The target was a pyridoxamine 5'-phosphate oxidase N-terminal domain-containing protein from Candidatus Wolfebacteria.

Target sequence: MNLTEKQKELLNRRKVVALATASKDADPQVTFVEINLVEDDDLVFTDNQMTTARNNILENGKVVLMAFEQDYGYCLKLFGTAQYHTGGERFEYVKHLADNEGFSPRAAVVITIEHVIEFS

Starting nanobody (VHH) binder, numbered sequentially along the chain: EVQLVESGGGLVQAGDSLRLSCTASGRTRSTYTMAWFRQAPGKEREFVSVIRRAVGITDYADSVRGRFSISADSAKNTVYLQMNSLKPEDTAVYYCAVTLNTEWEYVRNREEYLHWGQGTQVTVSS

This is the structural model for those sequences.
């Protein structure tokens, strides 16, 4: 599913977003992630030190991301599937990000966007 | 590389205040979680306080809650620990540290911290 230009603009500006994951037993987890790349139909962020969220993604890839304007006048909820890449092009991309200097990225997490809900 | 430098330690009397500073240099990120730990002679390094700089959320060890206050100045890449009503049992080397783990339930664990400062000595006499 392709993101609109307005949706991409918000995600590029509000880089730190909420990430919801769940275990196979539906134990929920919410944390914050920093988006490293916004494409038409997917997002990429880095796993440097995720714990429960990483375990959930490895068990099942179902995720929800939420971003919003500072004044909450525009909110975006993204439903998707996360894939955990420990090699390949997306992993090489995050390994070489200046923002990851001084840390050892374990993976690129790639979220394929399946459904988008907008609020305003 | 991220480098952390603590300052502000010293010798004070019980009941006094001190303000510790930790300045981060090199490539830094707003998503860092920064913490203070301390190590008294003969003891393990223990959690004191933590701040998630991007949102200003804080936590404290029970032994310092109400007396210590952690804050950040993002313009200077600096985190402060204001220590009031100091007690002799607060005597320790205080360390600043950084983690990228954003899952709040893990931020008290010293094993989550990848970069540490050299420490600054705080000595509280009775």
């Amino acid at each position: 599913m392709n993101l609109t230009e307005k949706q991409k603009e918000l995600l590029n500006r509000r880089k730190v977003v909420a990430l919801a994951t769940a275990s196979k037993d539906a134990d929920p987890q919410v944390t914050f992630v920093e988006i490293n790349l916004v494409e038409d139909d997917d997002l990429v962020f880095t796993d440097n030190q995720m714990t429960t969220a990483r375990n959930n993604i490895l068990e099942n890839g179902k995720v929800v991301l939420m971003a919003f304007e500072q004044d909450y006048g525009y909110c975006l909820k993204l439903f998707g599937t996360a894939q955990y890449h420990t090699g390949g092009e997306r992993f090489e991309y995050v390994k070489h990000l200046a923002d990851n200097e001084g840390f050892s990225p374990r993976a690129a997490v790639v979220i394929t966007i399946e459904h988008v809900i907008e609020f305003s | 590389e991220v480098q952390l430098v603590e300052s502000g330690g010293g010798l004070v009397q019980a009941g006094d205040s001190l303000r510790l500073s930790c300045t981060a240099s090199g490539r830094t990120r707003s998503t860092y979680t920064m913490a203070w730990f301390r190590q008294a002679p003969g003891k393990e390094r223990e959690f004191v306080s933590v701040i998630r700089r991007a949102v200003g959320i804080t936590d404290y060890a029970d032994s310092v809650r109400g007396r210590f206050s952690i804050s950040a100045d993002s313009a200077k890449n600096t985190v402060y620990l204001q220590m009031n009503s100091l007690k002799p049992e607060d005597t320790a080397v205080y360390y600043c540290a950084v983690t990228l783990n954003t899952e709040w339930e893990y931020v008290r664990n010293r094993e989550e911290y990848l970069h540490w400062g050299q420490g600054t000595q705080v000595t509280v006499s009775s």

None of these binders was made or assayed, and all structures and binding effects are predictions.

## Trial 1: position 106

Changing Y to I at position 106, in the binder's CDR3, lowered predicted affinity. Y106 had rested against target T51 and hydrogen-bonded to target T52. Isoleucine kept the T51 contact but had no hydroxyl for the bond. Binder E103 gained a hydrogen bond to T52, which apparently did not make up for the tyrosine. The starting design was retained.

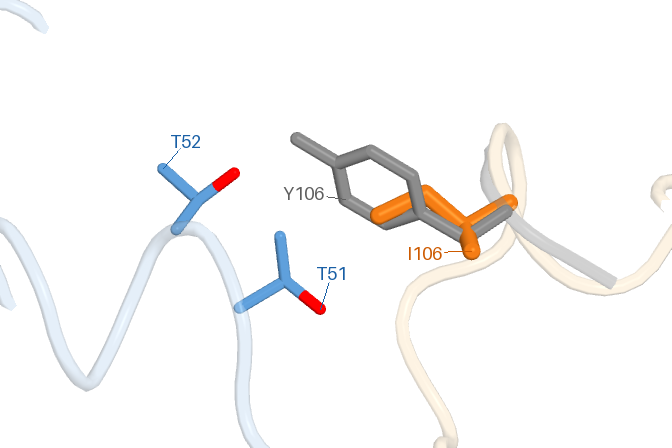
Y to I at position 106, with the old side chain in gray, the new one in orange, and target T51 and T52 in blue. Only one of the repeated predictions is pictured each time, with dashes for its possible hydrogen bonds; the text counts only contacts that most of the models share.

## Trial 2: position 27

The edit R to S at position 27, in CDR1, was computed to be favorable. Arginine had lain against target A98, whereas serine only grazed target E101 and F103. Elsewhere, binder V98 gained contact with F103. Removing a long, charged side chain may have let the neighboring loops settle better. S27 was carried forward.

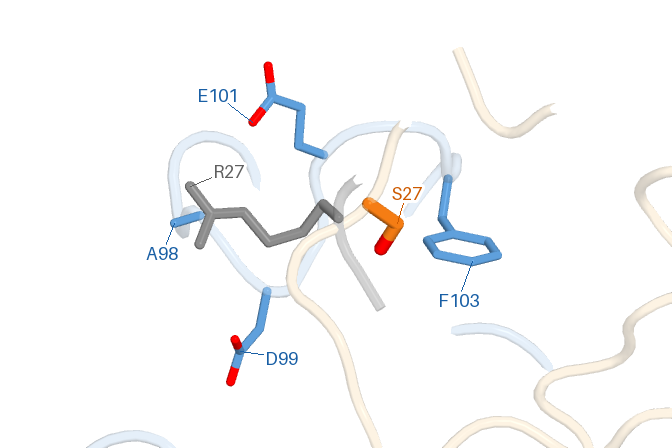
R to S at position 27, with target A98, D99, E101 and F103.

## Trial 3: positions 30 and 105

With S to H at position 30 in CDR1 and E to D at position 105 in CDR3, the variant was predicted to bind more weakly than the best design so far. Neither residue at position 30 made a stable target contact. Binder E105 had hydrogen-bonded to target Q29, which aspartate, one methylene shorter, scarcely reached.

Binder E112 and H115 also lost hydrogen bonds to target Q49 and G102, respectively, although binder V2 and E103 gained backbone bonds. The shorter reach was a plausible cause, but the edits were not separated.

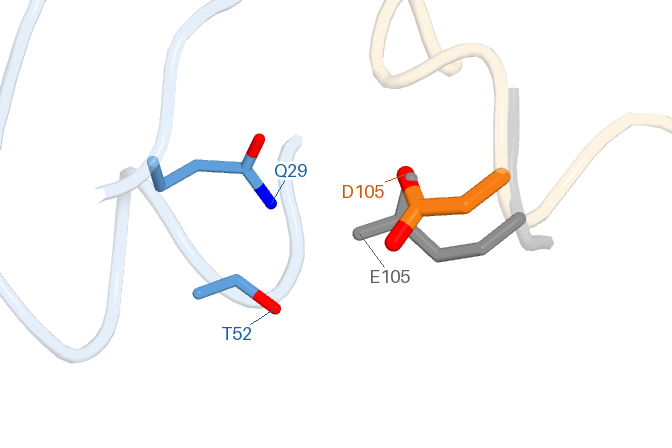
E to D at position 105, with target Q29 and T52.

## Trial 4: positions 98 and 106

Two CDR3 edits, V to P at position 98 and Y to D at position 106, were together computed to be strongly unfavorable. Proline lost valine's contact with target F103. Aspartate formed a hydrogen bond to target T51 but gave up tyrosine's packing there and its bond to target T52, while binder N101 lost its own bond to T51. Both proline's backbone constraint and the missing aromatic ring could have contributed.

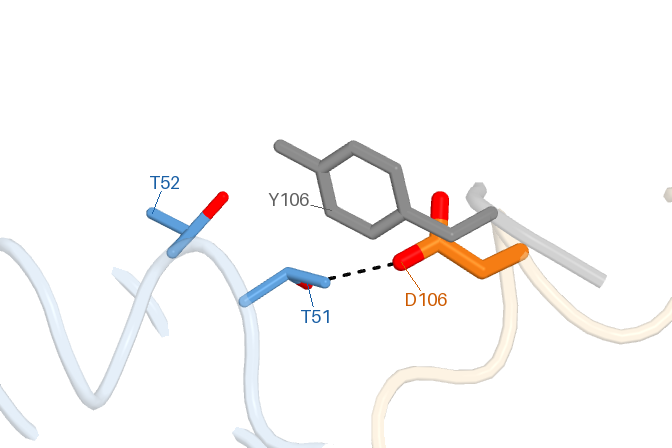
Y to D at position 106, with target T51 and T52.

## Trial 5: position 28

After the CDR1 edit T to V at position 28, predicted affinity was lower. Threonine had only brushed target A98 and D99, and valine made no lasting contact. The two are similar in shape, so the hydroxyl may have suited this peripheral site better than a methyl group, but the contacts did not explain the result.

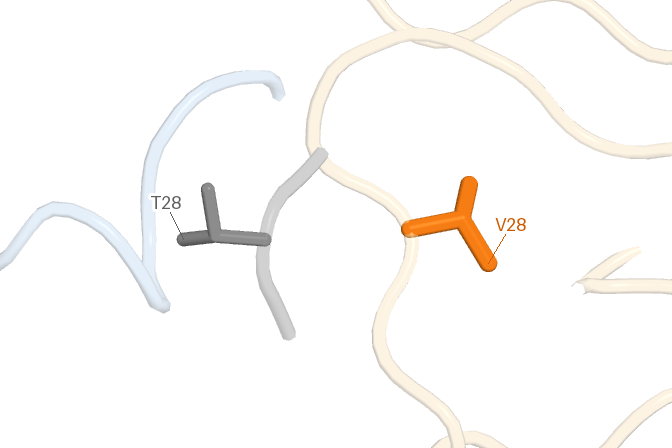
T to V at position 28, with the old binder laid onto the new pose and no target residue close enough to draw.

## Trial 6: positions 28 and 29

Combining T to Y at position 28 with R to K at position 29, both in CDR1, was computed to be unfavorable. Tyrosine made only marginal contact with target D99. Lysine preserved arginine's hydrogen bonds to target D99 and N100 and its packing against target F103, but not its salt bridge to target E34. Binder T31 also lost its bond to E34, and binder V98 and L114 came away from F103. Arginine's broader charged group may have bridged this patch better, although neither edit was tried alone.

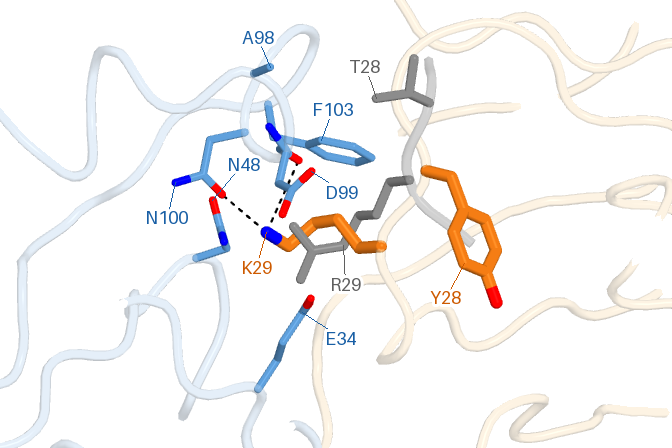
T to Y at position 28 and R to K at position 29, with target E34, N48, A98, D99, N100 and F103.

## Trial 7: positions 101 and 103

A variant carrying N to W at position 101 and E to W at position 103, both in CDR3, was predicted to bind far more weakly. Binder N101 had hydrogen-bonded to target Q49 and T51, and binder E103 to the backbone of target T51, T52 and A53. The variant could not be placed reliably, so its contacts were unknown. A carboxylate suits a run of backbone NH groups, and bulky tryptophans probably could not reproduce this polar network.

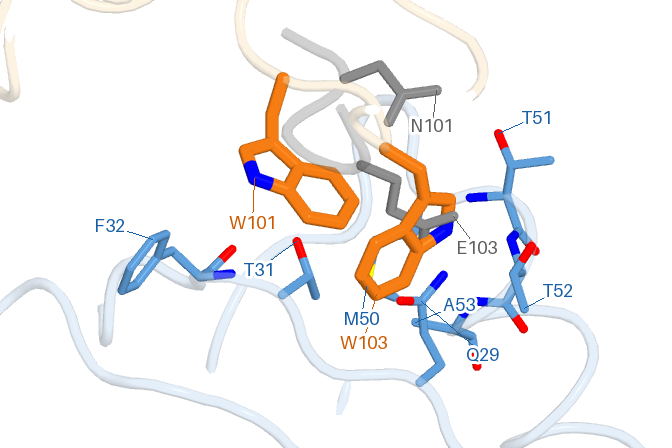
N to W at position 101 and E to W at position 103, laid onto the earlier design's pose, with target Q29, T31, F32 and M50 through A53.

## Trial 8: positions 103 and 106

The CDR3 edits E to H at position 103 and Y to S at position 106 gave a much lower predicted affinity. Both original side chains had engaged target T51 and T52, and the model found no dependable binding arrangement without them. Histidine was presumably a poor substitute for a carboxylate accepting several hydrogen bonds, and serine too small to cover T51, but their separate costs were unknown.

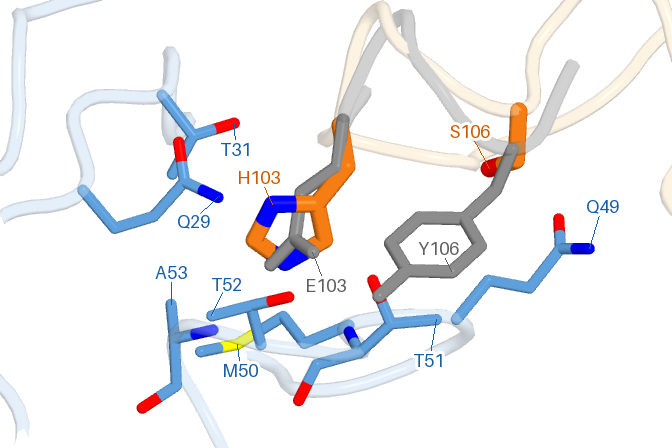
E to H at position 103 and Y to S at position 106, with target Q29, T31 and Q49 through A53.

## Trial 9: positions 31 and 112

Pairing T to Y at position 31 in CDR1 with E to T at position 112 in CDR3 was computed to be highly unfavorable. Binder T31 had packed against and hydrogen-bonded to target E34, and binder E112 had bonded to target Q49 through both backbone and side chain. The variant's placement was too uncertain to assign contacts. Crowding by tyrosine and the shorter reach of threonine were both possible causes.

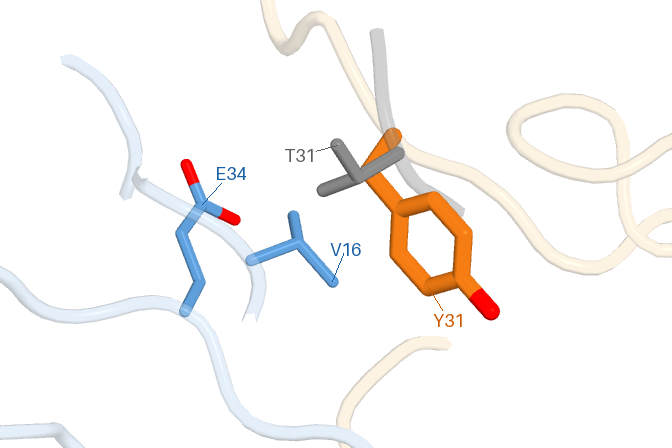
T to Y at position 31, laid onto the earlier design's pose, with target V16 and E34.

## Trial 10: positions 28 and 100

With T to S at position 28 in CDR1 and L to Y at position 100 in CDR3, predicted affinity was far lower. Serine lost threonine's faint contacts with target A98 and D99. Leucine had nestled among target N48, Q49 and F103; tyrosine kept the latter two but lost N48. The binder shifted on the target, and its V2, R29 and T31 each lost a contact, suggesting that the larger ring may have been hard to accommodate.

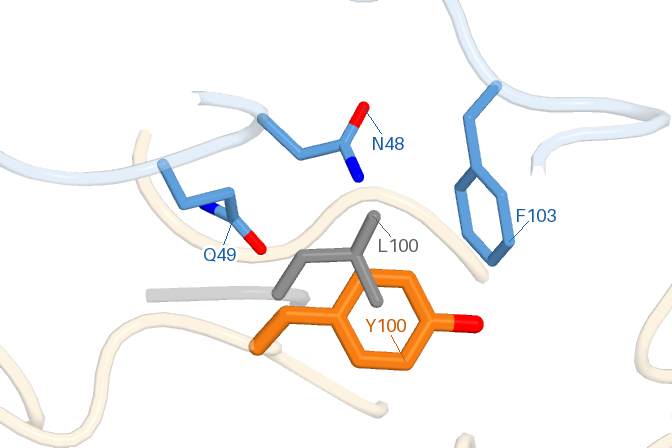
L to Y at position 100, with target N48, Q49 and F103.

## Trial 11: position 102

The edit T to S at position 102, in CDR3, left predicted affinity essentially unchanged. Serine reproduced threonine's hydrogen bonds to target T31 and to the backbone of target F32, so the methyl group appeared dispensable. The best design so far kept T102.

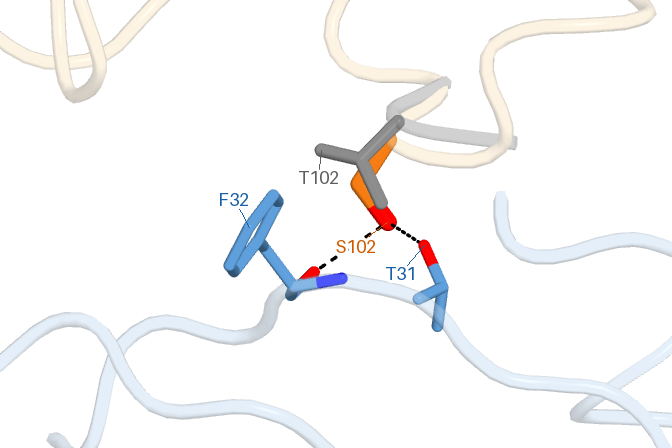
T to S at position 102, with target T31 and F32.

## Trial 12: position 100

Changing L to N at position 100, in CDR3, was computed to be unfavorable. Asparagine still touched target N48, Q49 and F103 and kept the backbone hydrogen bond to Q49, but a polar amide was probably a poorer partner than leucine for the F103 ring. Binder V98 also lost contact with that ring, and binder R29 and T31 lost bonds to target D99 and E34, respectively.

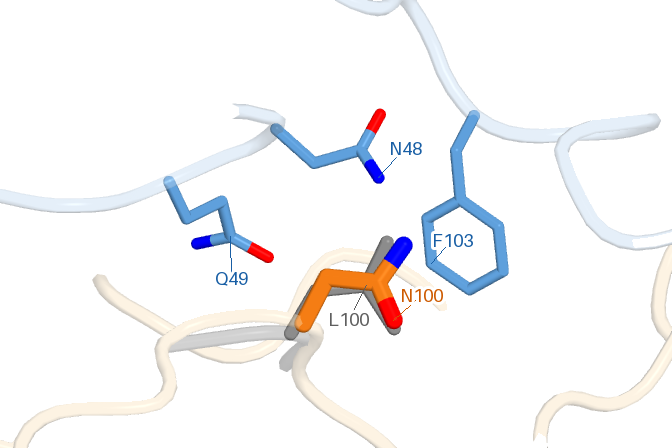
L to N at position 100, with target N48, Q49 and F103.

## Trial 13: positions 102 and 114

The variant with T to L at position 102 and L to P at position 114, both in CDR3, was predicted to bind more weakly. L102 kept the backbone bond to target T31 and leaned on target F32, but lost the bonds made by the hydroxyl. P114 retained contact with target Q49 but not F103, and nearby binder E112 and H115 lost hydrogen bonds. Either the missing hydroxyl or a proline-distorted loop could have been responsible.

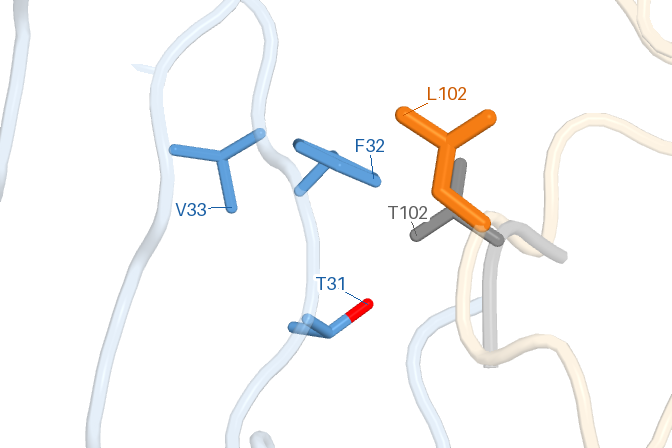
T to L at position 102, with target T31, F32 and V33.

## Trial 14: position 100

On its own, L to Y at position 100 in CDR3 lowered predicted affinity. Tyrosine kept leucine's contacts with target N48, Q49 and F103, but binder V2 and V98 lost theirs with F103, and binder T31 lost its bond to target E34. The ring may have fitted at its neighbors' expense. The drop was smaller than in trial 10, suggesting that S28 had added to the cost there.

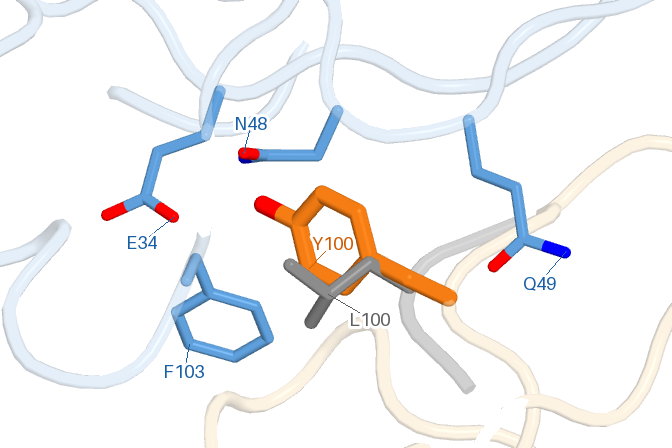
L to Y at position 100, with target E34, N48, Q49 and F103.

## Trial 15: position 52

With R to H at position 52, in CDR2, the nanobody was predicted to bind more tightly. Arginine had packed against target F32, while histidine only skimmed it, so the contacts offered no clear reason for the gain. One possibility was that a smaller, mostly neutral side chain cost less to hold beside a hydrophobic ring. H52 joined S27 in the best design so far.

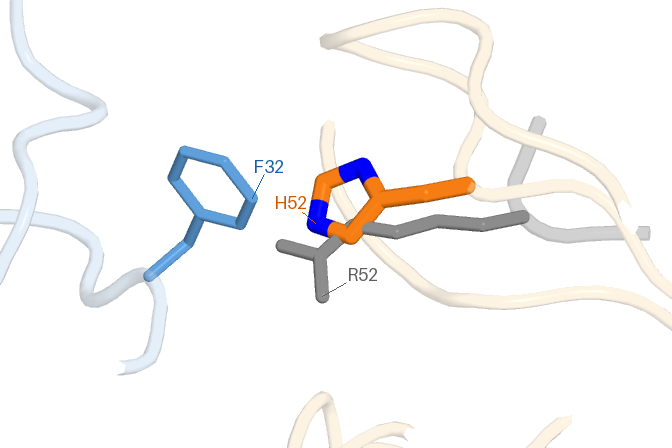
R to H at position 52, with target F32.

## Trial 16: position 100

The CDR3 edit L to I at position 100 was computed to be strongly unfavorable. Isoleucine kept the contacts with target N48, Q49 and F103, and only the bond from binder T31 to target E34 disappeared. That bond had also been lost in milder setbacks, so it did not explain the size of the effect. Branching closer to the backbone may have fitted this site poorly.

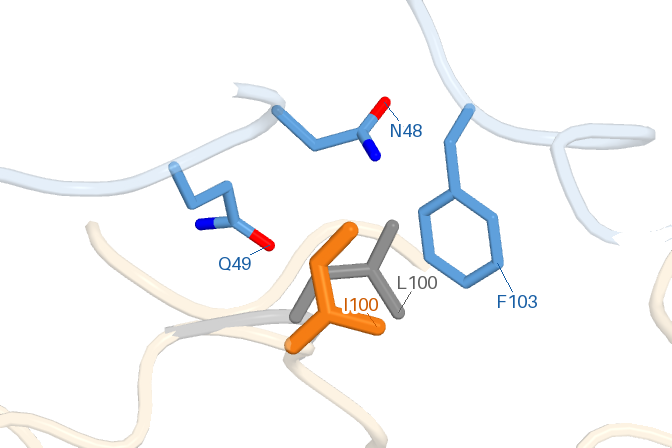
L to I at position 100, with target N48, Q49 and F103.

## Trial 17: positions 102 and 114

After T to S at position 102 and L to K at position 114, both in CDR3, predicted affinity was higher. S102 kept the backbone bond to target T31 and lay against target F32, this time without side-chain hydrogen bonds. K114 stayed on target Q49 but lost leucine's contact with target F103.

CDR1 also rearranged. Binder R29 exchanged hydrogen bonds to target D99 and N100 for a salt bridge with D99, binder S30 bonded to the D99 backbone, and binder S27 met target E101. Binder T31 lost its bond to target E34, which therefore seemed dispensable. The neutral result of trial 11 hinted that lysine mattered, but K114 was never tried alone. Both edits were kept.

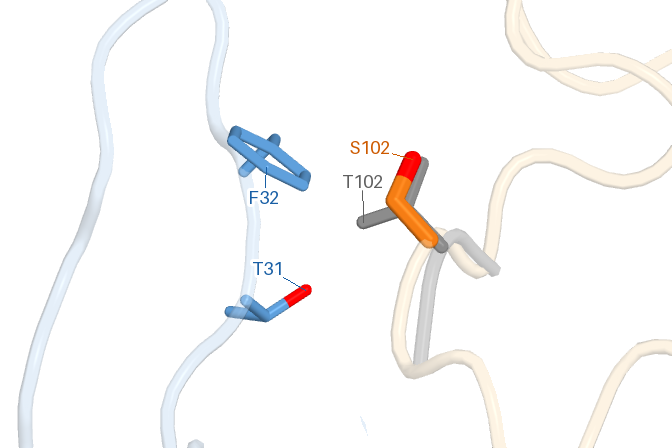
T to S at position 102, with target T31 and F32.

## The overall best design

The overall best design carried R to S at position 27, R to H at position 52, T to S at position 102 and L to K at position 114. It was predicted to bind far more tightly than the starting design, and its interface was modelled with confidence.

Final sequence: EVQLVESGGGLVQAGDSLRLSCTASGSTRSTYTMAWFRQAPGKEREFVSVIHRAVGITDYADSVRGRFSISADSAKNTVYLQMNSLKPEDTAVYYCAVTLNSEWEYVRNREEYKHWGQGTQVTVSS

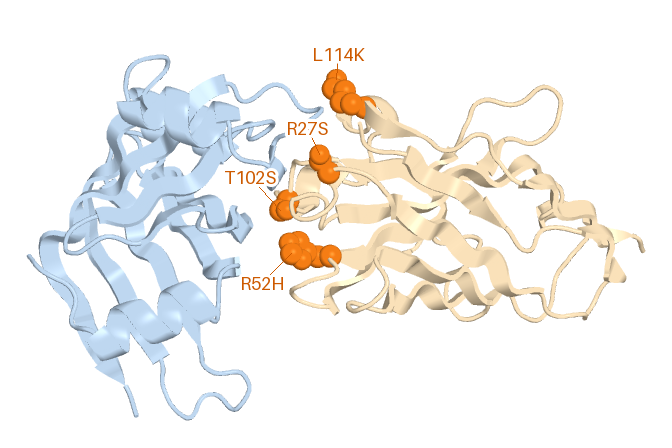
The whole final complex, with the target in pale blue, the binder in pale orange, and side chains that differ from the start as orange spheres.

## What the predictions favored

CDR3 carried the core of the modelled interface. The predictions favored leucine at binder position 100, against target N48, Q49 and F103, over polar, aromatic and even isomeric replacements. They also favored tyrosine at 106, which both covered target T51 and bonded to target T52. Binder N101, E103, E105 and E112 supplied hydrogen bonds to target Q29 and the stretch from Q49 to A53, although the case for keeping them rested on paired edits. Position 102 accepted either serine or threonine, and lysine at 114 was favored together with S102.

Around that core, the predictions favored serine at binder position 27 and histidine at 52 over the longer, charged arginine. They also supported keeping binder T28 and, less certainly, R29 and T31 near the target's acidic E34 and D99. The changes to avoid, judged mostly from paired edits, were prolines in CDR3, shortened glutamates, and bulky rings in place of the polar residues at binder positions 31, 101 and 103.